A tryptophan on a helix, with a methionine one turn along and two loop phenylalanines nearby, marks this site on a pentapeptide repeat-containing protein from an unclassified Mesorhizobium. The binder is a nanobody, numbered sequentially along its chain. Every structure and effect here is a prediction, with no binding measurements behind it.

Target: MRAREIQRSNFQGANLTNVDFTKAELGRAQFHDADISGSRFSFANLARADFRGATFTAPIDFDRAFFFLTRIEGVDLSNSAGLSQWQLNMACGDARTELPSGLTRPEDWPCQFQQE

Starting nanobody: EVQLVESGGGLVQPGGSLRLSCTASGMISYILKMGWYRQAPGNQRELAATISINGRIKYADSVKGRFTISRDKNTVYLQMNSLKPEDTAVYYCHLELVTPSFYKLSYWGQGTQVTVSS

Here is the predicted structure of the unmutated complex.
Amino acid sequence: MRAREIQRSNFQGANLTNVDFTKAELGRAQFHDADISGSRFSFANLARADFRGATFTAPIDFDRAFFFLTRIEGVDLSNSAGLSQWQLNMACGDARTELPSGLTRPEDWPCQFQQE
Amino acid sequence: EVQLVESGGGLVQPGGSLRLSCTASGMISYILKMGWYRQAPGNQRELAATISINGRIKYADSVKGRFTISRDKNTVYLQMNSLKPEDTAVYYCHLELVTPSFYKLSYWGQGTQVTVSS
């Protein structure tokens, strides 16, 4: 399944297993409690998308996805493919966020927005 | 095309206050940070204050405790209190953007003069 133009979508609690979001416009999309196992977000625009509470029982492909202020607090990303340090440096995670080997938590976590 | 419009500079007595503002307009996609740099005559341009999109604030040691940076969407402010003659400089607004293709873009304002003298 391919879903390219779903900005501001609410996927809370959805079954999104093995979905092809390659190059999808997912700005501000809500993935709370969604099952996104096996899905591909390669080159997707995930600016301000929210992955808190999403479940990953199979690998997720994030190769070159745009993680600008993407909410990943408490998310276990250790079984993700294609993540780079610069993606994490733009994202919002915390001490509970788990990362693939070779990546480090940015010192700017957690994000301090809310004054906007 | 991005434009930065600064205001709030001027002449003030030592101990006085000024509030600078800078509004970014045009094709503003993803702001990484906004800030203020300053350059006194004969000196290099130096950081005064920055605020990152994730809320992290950084001040030069020389202004810490006297200056306060804040941001409201595409506008950045610098509240300057307890001004000293050493704060006399041209203050430049700085904007750093990132694109979804991961290019960083940097923009500067024309500068606004702040003069602190008795």

At the start, binder Y30 and L32 (CDR1), I53 (CDR2), and V98, P100 and F102 (CDR3) cover the greasy surface around target F66 and F68. Binder N54 pairs backbone to backbone with target Q112. Each round is compared with the template, the best design so far.

## Round 1: positions 54 and 56

For N54->H + R56->Y in CDR2, predicted binding moves upward. H54 keeps the pairing with Q112, packs on target M90, and hydrogen-bonds to D108 and the N89 and A91 backbones. R56 only grazes target E107 and D108, whereas Y56 lies against both and hydrogen-bonds to E107. Either ring could supply the gain, and both enter the template.

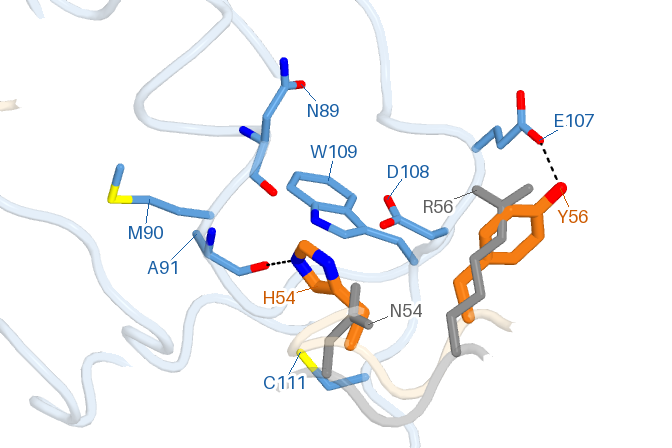
N54->H + R56->Y near target M90, E107 and D108, with old side chains gray, new ones orange and target residues blue. In every panel, a dashed line is a polar contact in that particular model; only those that persist from model to model count as bonds in the text.

## Round 2: position 54

All told, the H54->V variant is predicted to bind more weakly. Valine retains the backbone pairing and rests on target D108 and C111, but loses M90 and every side-chain hydrogen bond. Histidine's polar ring probably earns its place, and it stays.

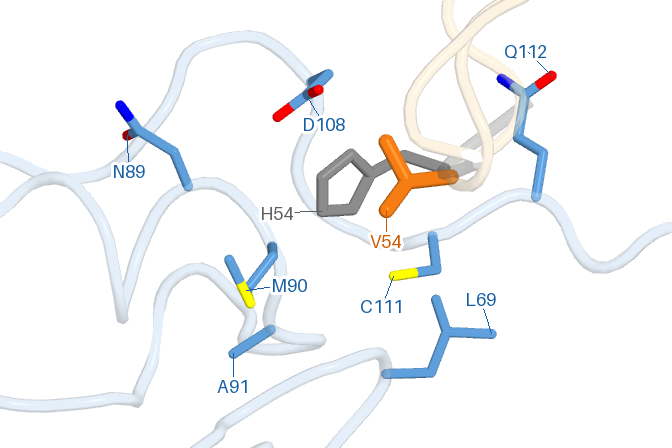
H54->V among target N89, M90, A91 and D108.

## Round 3: position 102

Computed binding for F102->N in CDR3 is about unaltered. Phenylalanine spreads over target R64, A65, F66, W86 and M90. Asparagine packs only on W86 but hydrogen-bonds to it and to the R64 backbone, while binder L32 and V98 pick up M90. These gains may offset the lost ring. The template keeps F102.

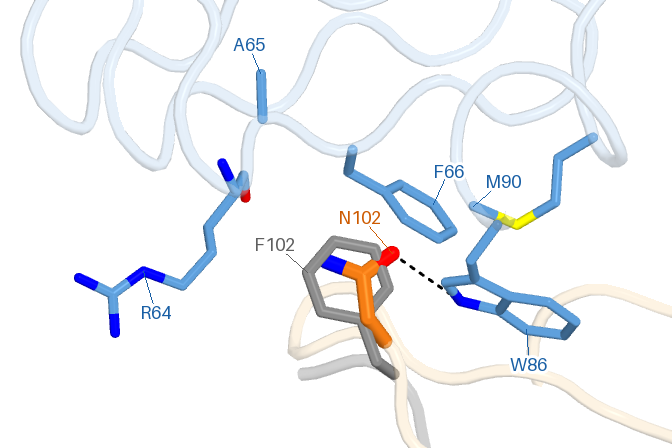
F102->N beside target R64, F66 and W86.

## Round 4: positions 52 and 99

If tested, S52->D + T99->H is expected to come out level with the template. Binder 52 trades a hydrogen bond to target D108 for a like charge beside it, and either residue at 99 only brushes F66. The contacts leave the absence of a penalty unexplained. Neither substitution is kept.

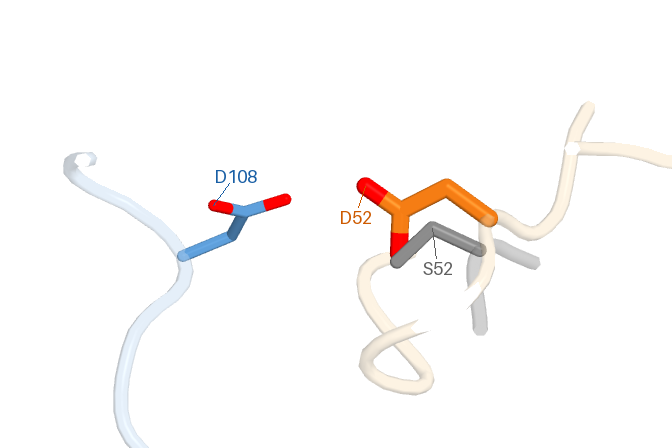
S52->D next to target D108.

## Round 5: positions 32 and 56

L32->E + Y56->F is a predicted regression from the template. Leucine lightly touches target F68, while glutamate finds no stable partner. Without its hydroxyl, the ring at 56 loses target E107 and keeps only D108. Either the lost hydrogen bond or an acid near greasy surface could be responsible, and both substitutions are dropped.

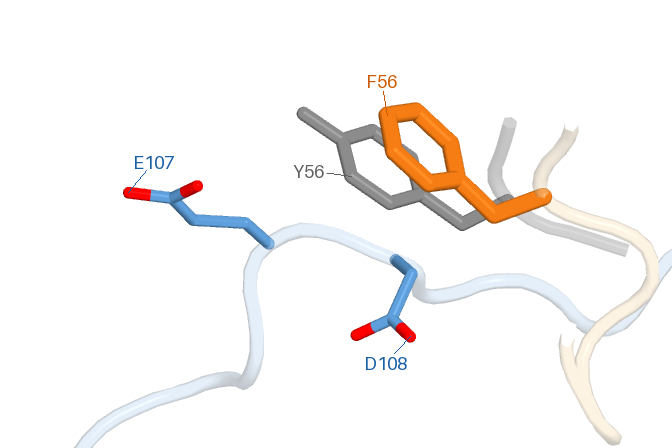
Y56->F beside target E107 and D108.

## Round 6: position 53

I53->L greatly stabilizes the modelled complex. Both isomers pack on target F68, L69 and M90. Binder L32 and V98 gain M90, while H54 loses it along with its bond to D108. Moving the branch away from the backbone may improve the fit, though the contacts alone do not explain so large an effect. L53 joins the template.

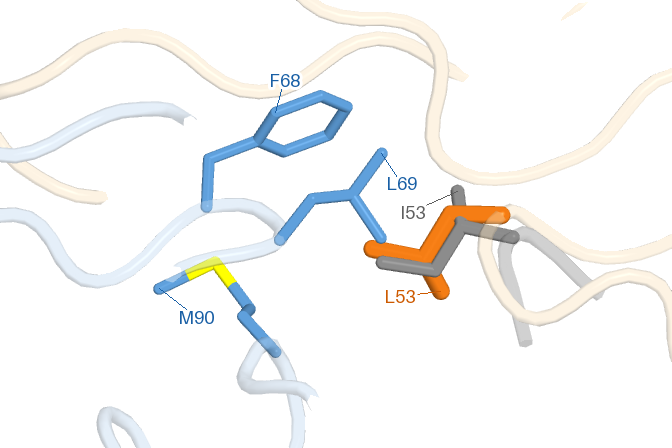
I53->L against target F68, L69 and M90.

## Round 7: positions 31 and 32

With I31->R + L32->S in CDR1, predicted binding goes sharply downward. In the template, I31 skims target F68 and L32 rests on M90. The variant cannot be placed reliably, so its contacts are unknown. Losing two hydrophobic side chains is a plausible cause, and the template stands.

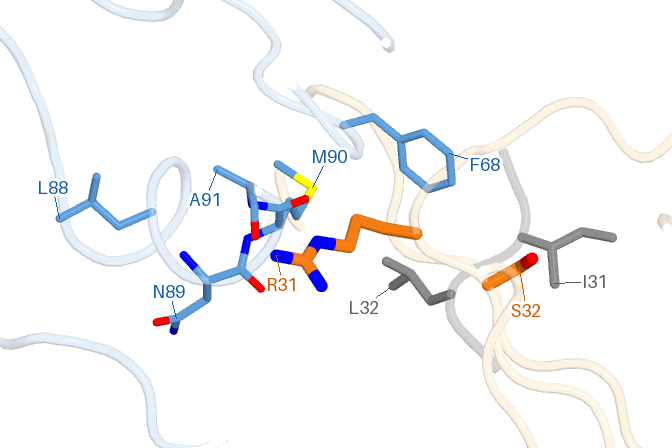
I31->R + L32->S laid onto the template's pose, near target F68 and M90.

## Round 8: positions 53 and 56

Overall, L53->F + Y56->D is predicted to bind far more weakly. F53 meets the same target residues as leucine, but binder L32 loses M90. Aspartate replaces tyrosine against target D108, putting two acids together. Crowding, repulsion or both may be at work, and neither substitution is kept.

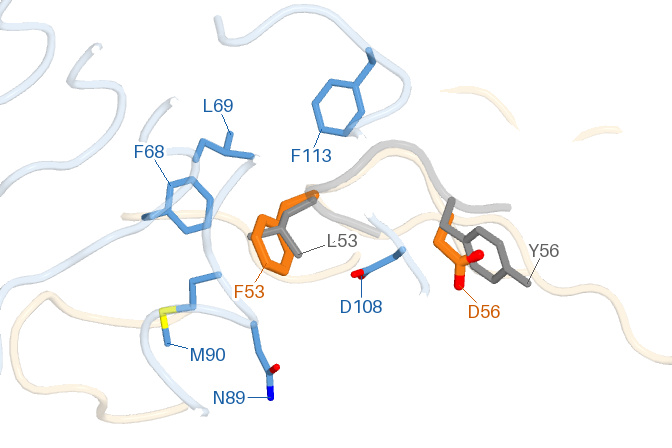
L53->F + Y56->D with target F68, L69, M90 and D108.

## Round 9: positions 51 and 52

The computed result for I51->Y + S52->N is tighter binding. Neither residue at 51 makes a lasting target contact. S52 hardly reaches target D108 in this template, whereas the longer asparagine hydrogen-bonds to it. Binder H54 also bonds to D108's side chain and backbone, giving up N89. This network is the likelier cause, though Y51 could help indirectly. Both are carried forward.

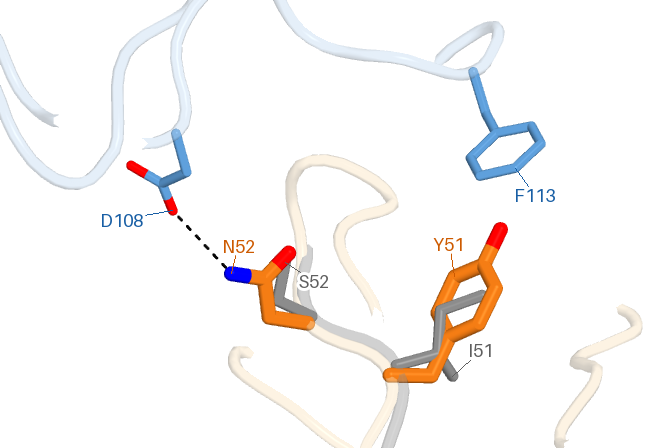
I51->Y + S52->N near target D108 and F113.

## Round 10: position 100

In a test, P100->V is predicted to roughly match the template. Both small nonpolar side chains sit on target F66, although binder V98 loses F68. Proline's rigidity seems dispensable, but with no gain the template retains it.

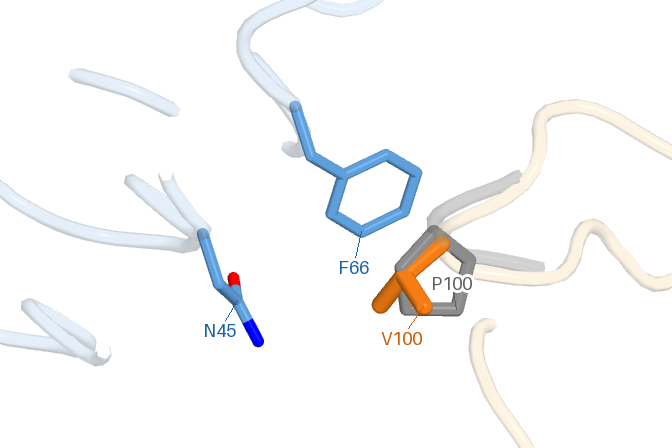
P100->V beside target N45 and F66.

## Round 11: positions 30 and 31

Y30->E + I31->P is a large step back in predicted binding. Y30 hydrogen-bonds to target N45 and covers A47, F66 and F68. Glutamate forms a salt bridge with R48 but loses N45 and A47. P31, like isoleucine, only grazes F68. The salt bridge may be poor compensation for the ring, or proline may strain the loop. Both are discarded.

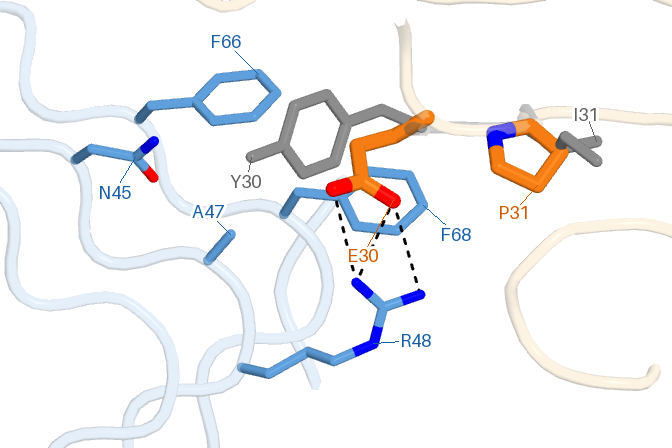
Y30->E + I31->P near target N45, R48, F66 and F68.

## Round 12: positions 55 and 100

G55->D + P100->F strongly destabilizes the modelled complex. D55 presses on target Q112, which glycine scarcely meets, and F100 extends beyond F66 to A44 and N45. Meanwhile binder Y30 loses its bond to N45, and L32 loses M90. Added bulk at either position may displace better contacts, so the template is unchanged.

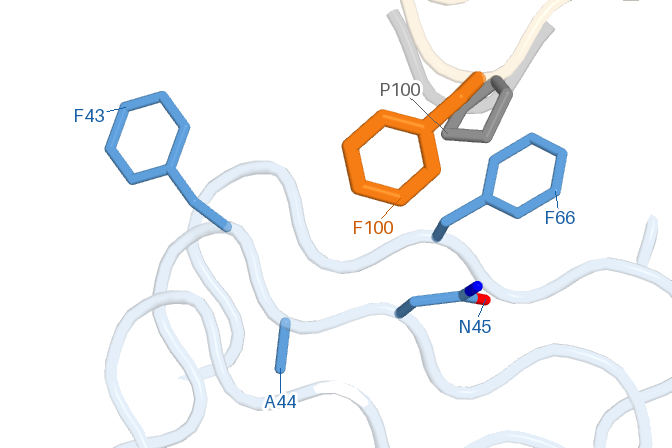
P100->F near target A44, N45 and F66.

## Round 13: positions 30 and 56

For Y30->D + Y56->D, predicted binding falls steeply. D30 pairs with target R48 but keeps only F68 of tyrosine's partners. In this template, Y56 hydrogen-bonds to target Q112 and the W109 and P110 backbones; D56 loses all of these and sets its charge beside D108. The pose also shifts. Either replacement could be costly, and both tyrosines stay.

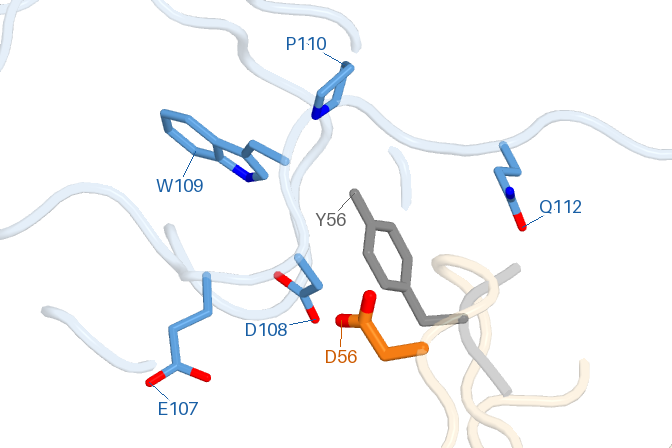
Y56->D beside target D108, W109, P110 and Q112.

## Round 14: positions 98 and 100

Taken together, V98->W + P100->I is expected to bind much more weakly. W98 retains target F66 and M90 but exchanges F68 for W86, and I100 fails to hold proline's contact with F66. Binder Y30 loses N45 and A47, and F102 loses R64. The larger side chains may pry their neighbors away, and neither is adopted.

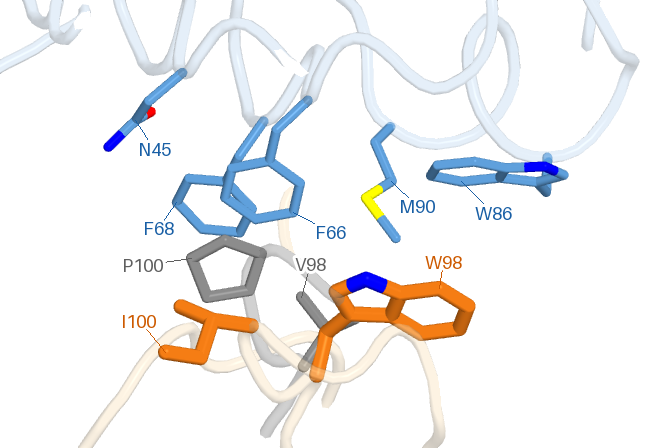
V98->W + P100->I near target F66, F68, W86 and M90.

## Round 15: position 102

Binding computed for F102->I is weaker. Of target R64, F66, W86, Q87 and M90, only W86 remains in contact, and binder H54 and Y56 lose their bonds to the backbone of target 108 to 110. Isoleucine offers neither phenylalanine's coverage nor asparagine's hydrogen bonds, which may explain the cost. F102 stays.

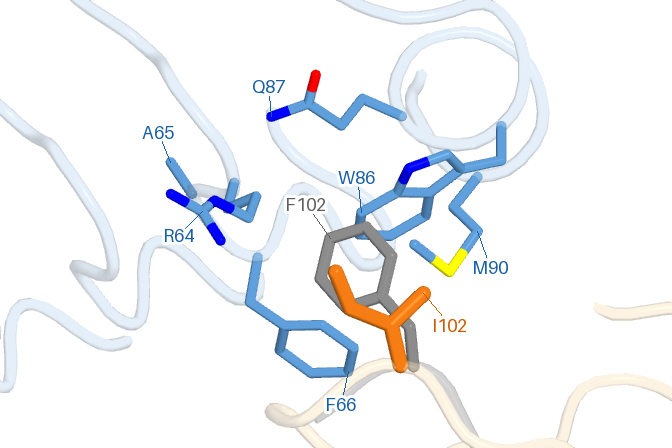
F102->I among target R64, F66, W86 and M90.

## Round 16: position 55

If tested, G55->I is expected to land far behind the template. Isoleucine adds packing on target Q112 and Q114, but binder H54 loses the D108 backbone and Y56 loses those of W109 and P110. Glycine probably gives CDR2 the room or backbone shape these bonds need, and it stays.

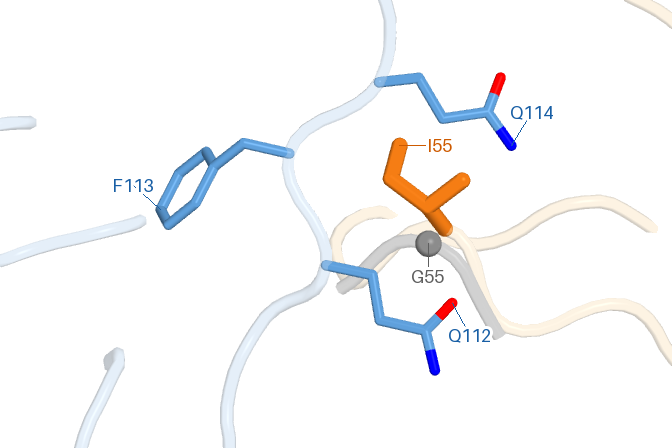
G55->I beside target Q112, F113 and Q114.

## What the target wants

The best design comes from round 9 and carries I51->Y + S52->N + I53->L + N54->H + R56->Y. It is predicted to bind far better than the start, with a confidently modelled interface.

Final nanobody: EVQLVESGGGLVQPGGSLRLSCTASGMISYILKMGWYRQAPGNQRELAATYNLHGYIKYADSVKGRFTISRDKNTVYLQMNSLKPEDTAVYYCHLELVTPSFYKLSYWGQGTQVTVSS

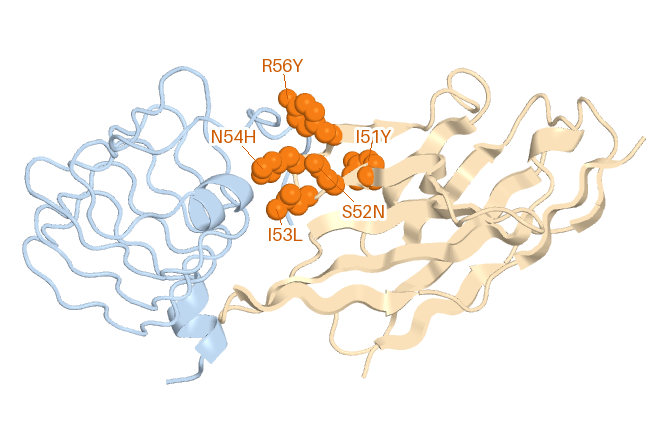
The final complex, target pale blue and binder pale orange, with side chains that differ from the start as orange spheres.

On target F66, F68, L69 and M90, the predictions favor nonpolar side chains of modest size: leucine at binder 53 above all, proline or valine at 100, and probably L32 and V98. Binder Y30 adds a ring and a hydrogen bond to N45. Beside target W86, binder 102 does best with phenylalanine's coverage or asparagine's hydrogen bonds.

Along target D108 to Q112, they favor hydrogen-bonding side chains, namely N52, H54 and Y56, with glycine at 55. Binder K73 forms a salt bridge with target E116 and K104 rests on W86, but neither is probed.

The clearest things to avoid are valine at 54, isoleucine at 102 and bulk at 55. Acids at 30 or 56, polar residues at 32, and large rings at 53, 98 or 100 also look unfavorable, though each appears only alongside another substitution.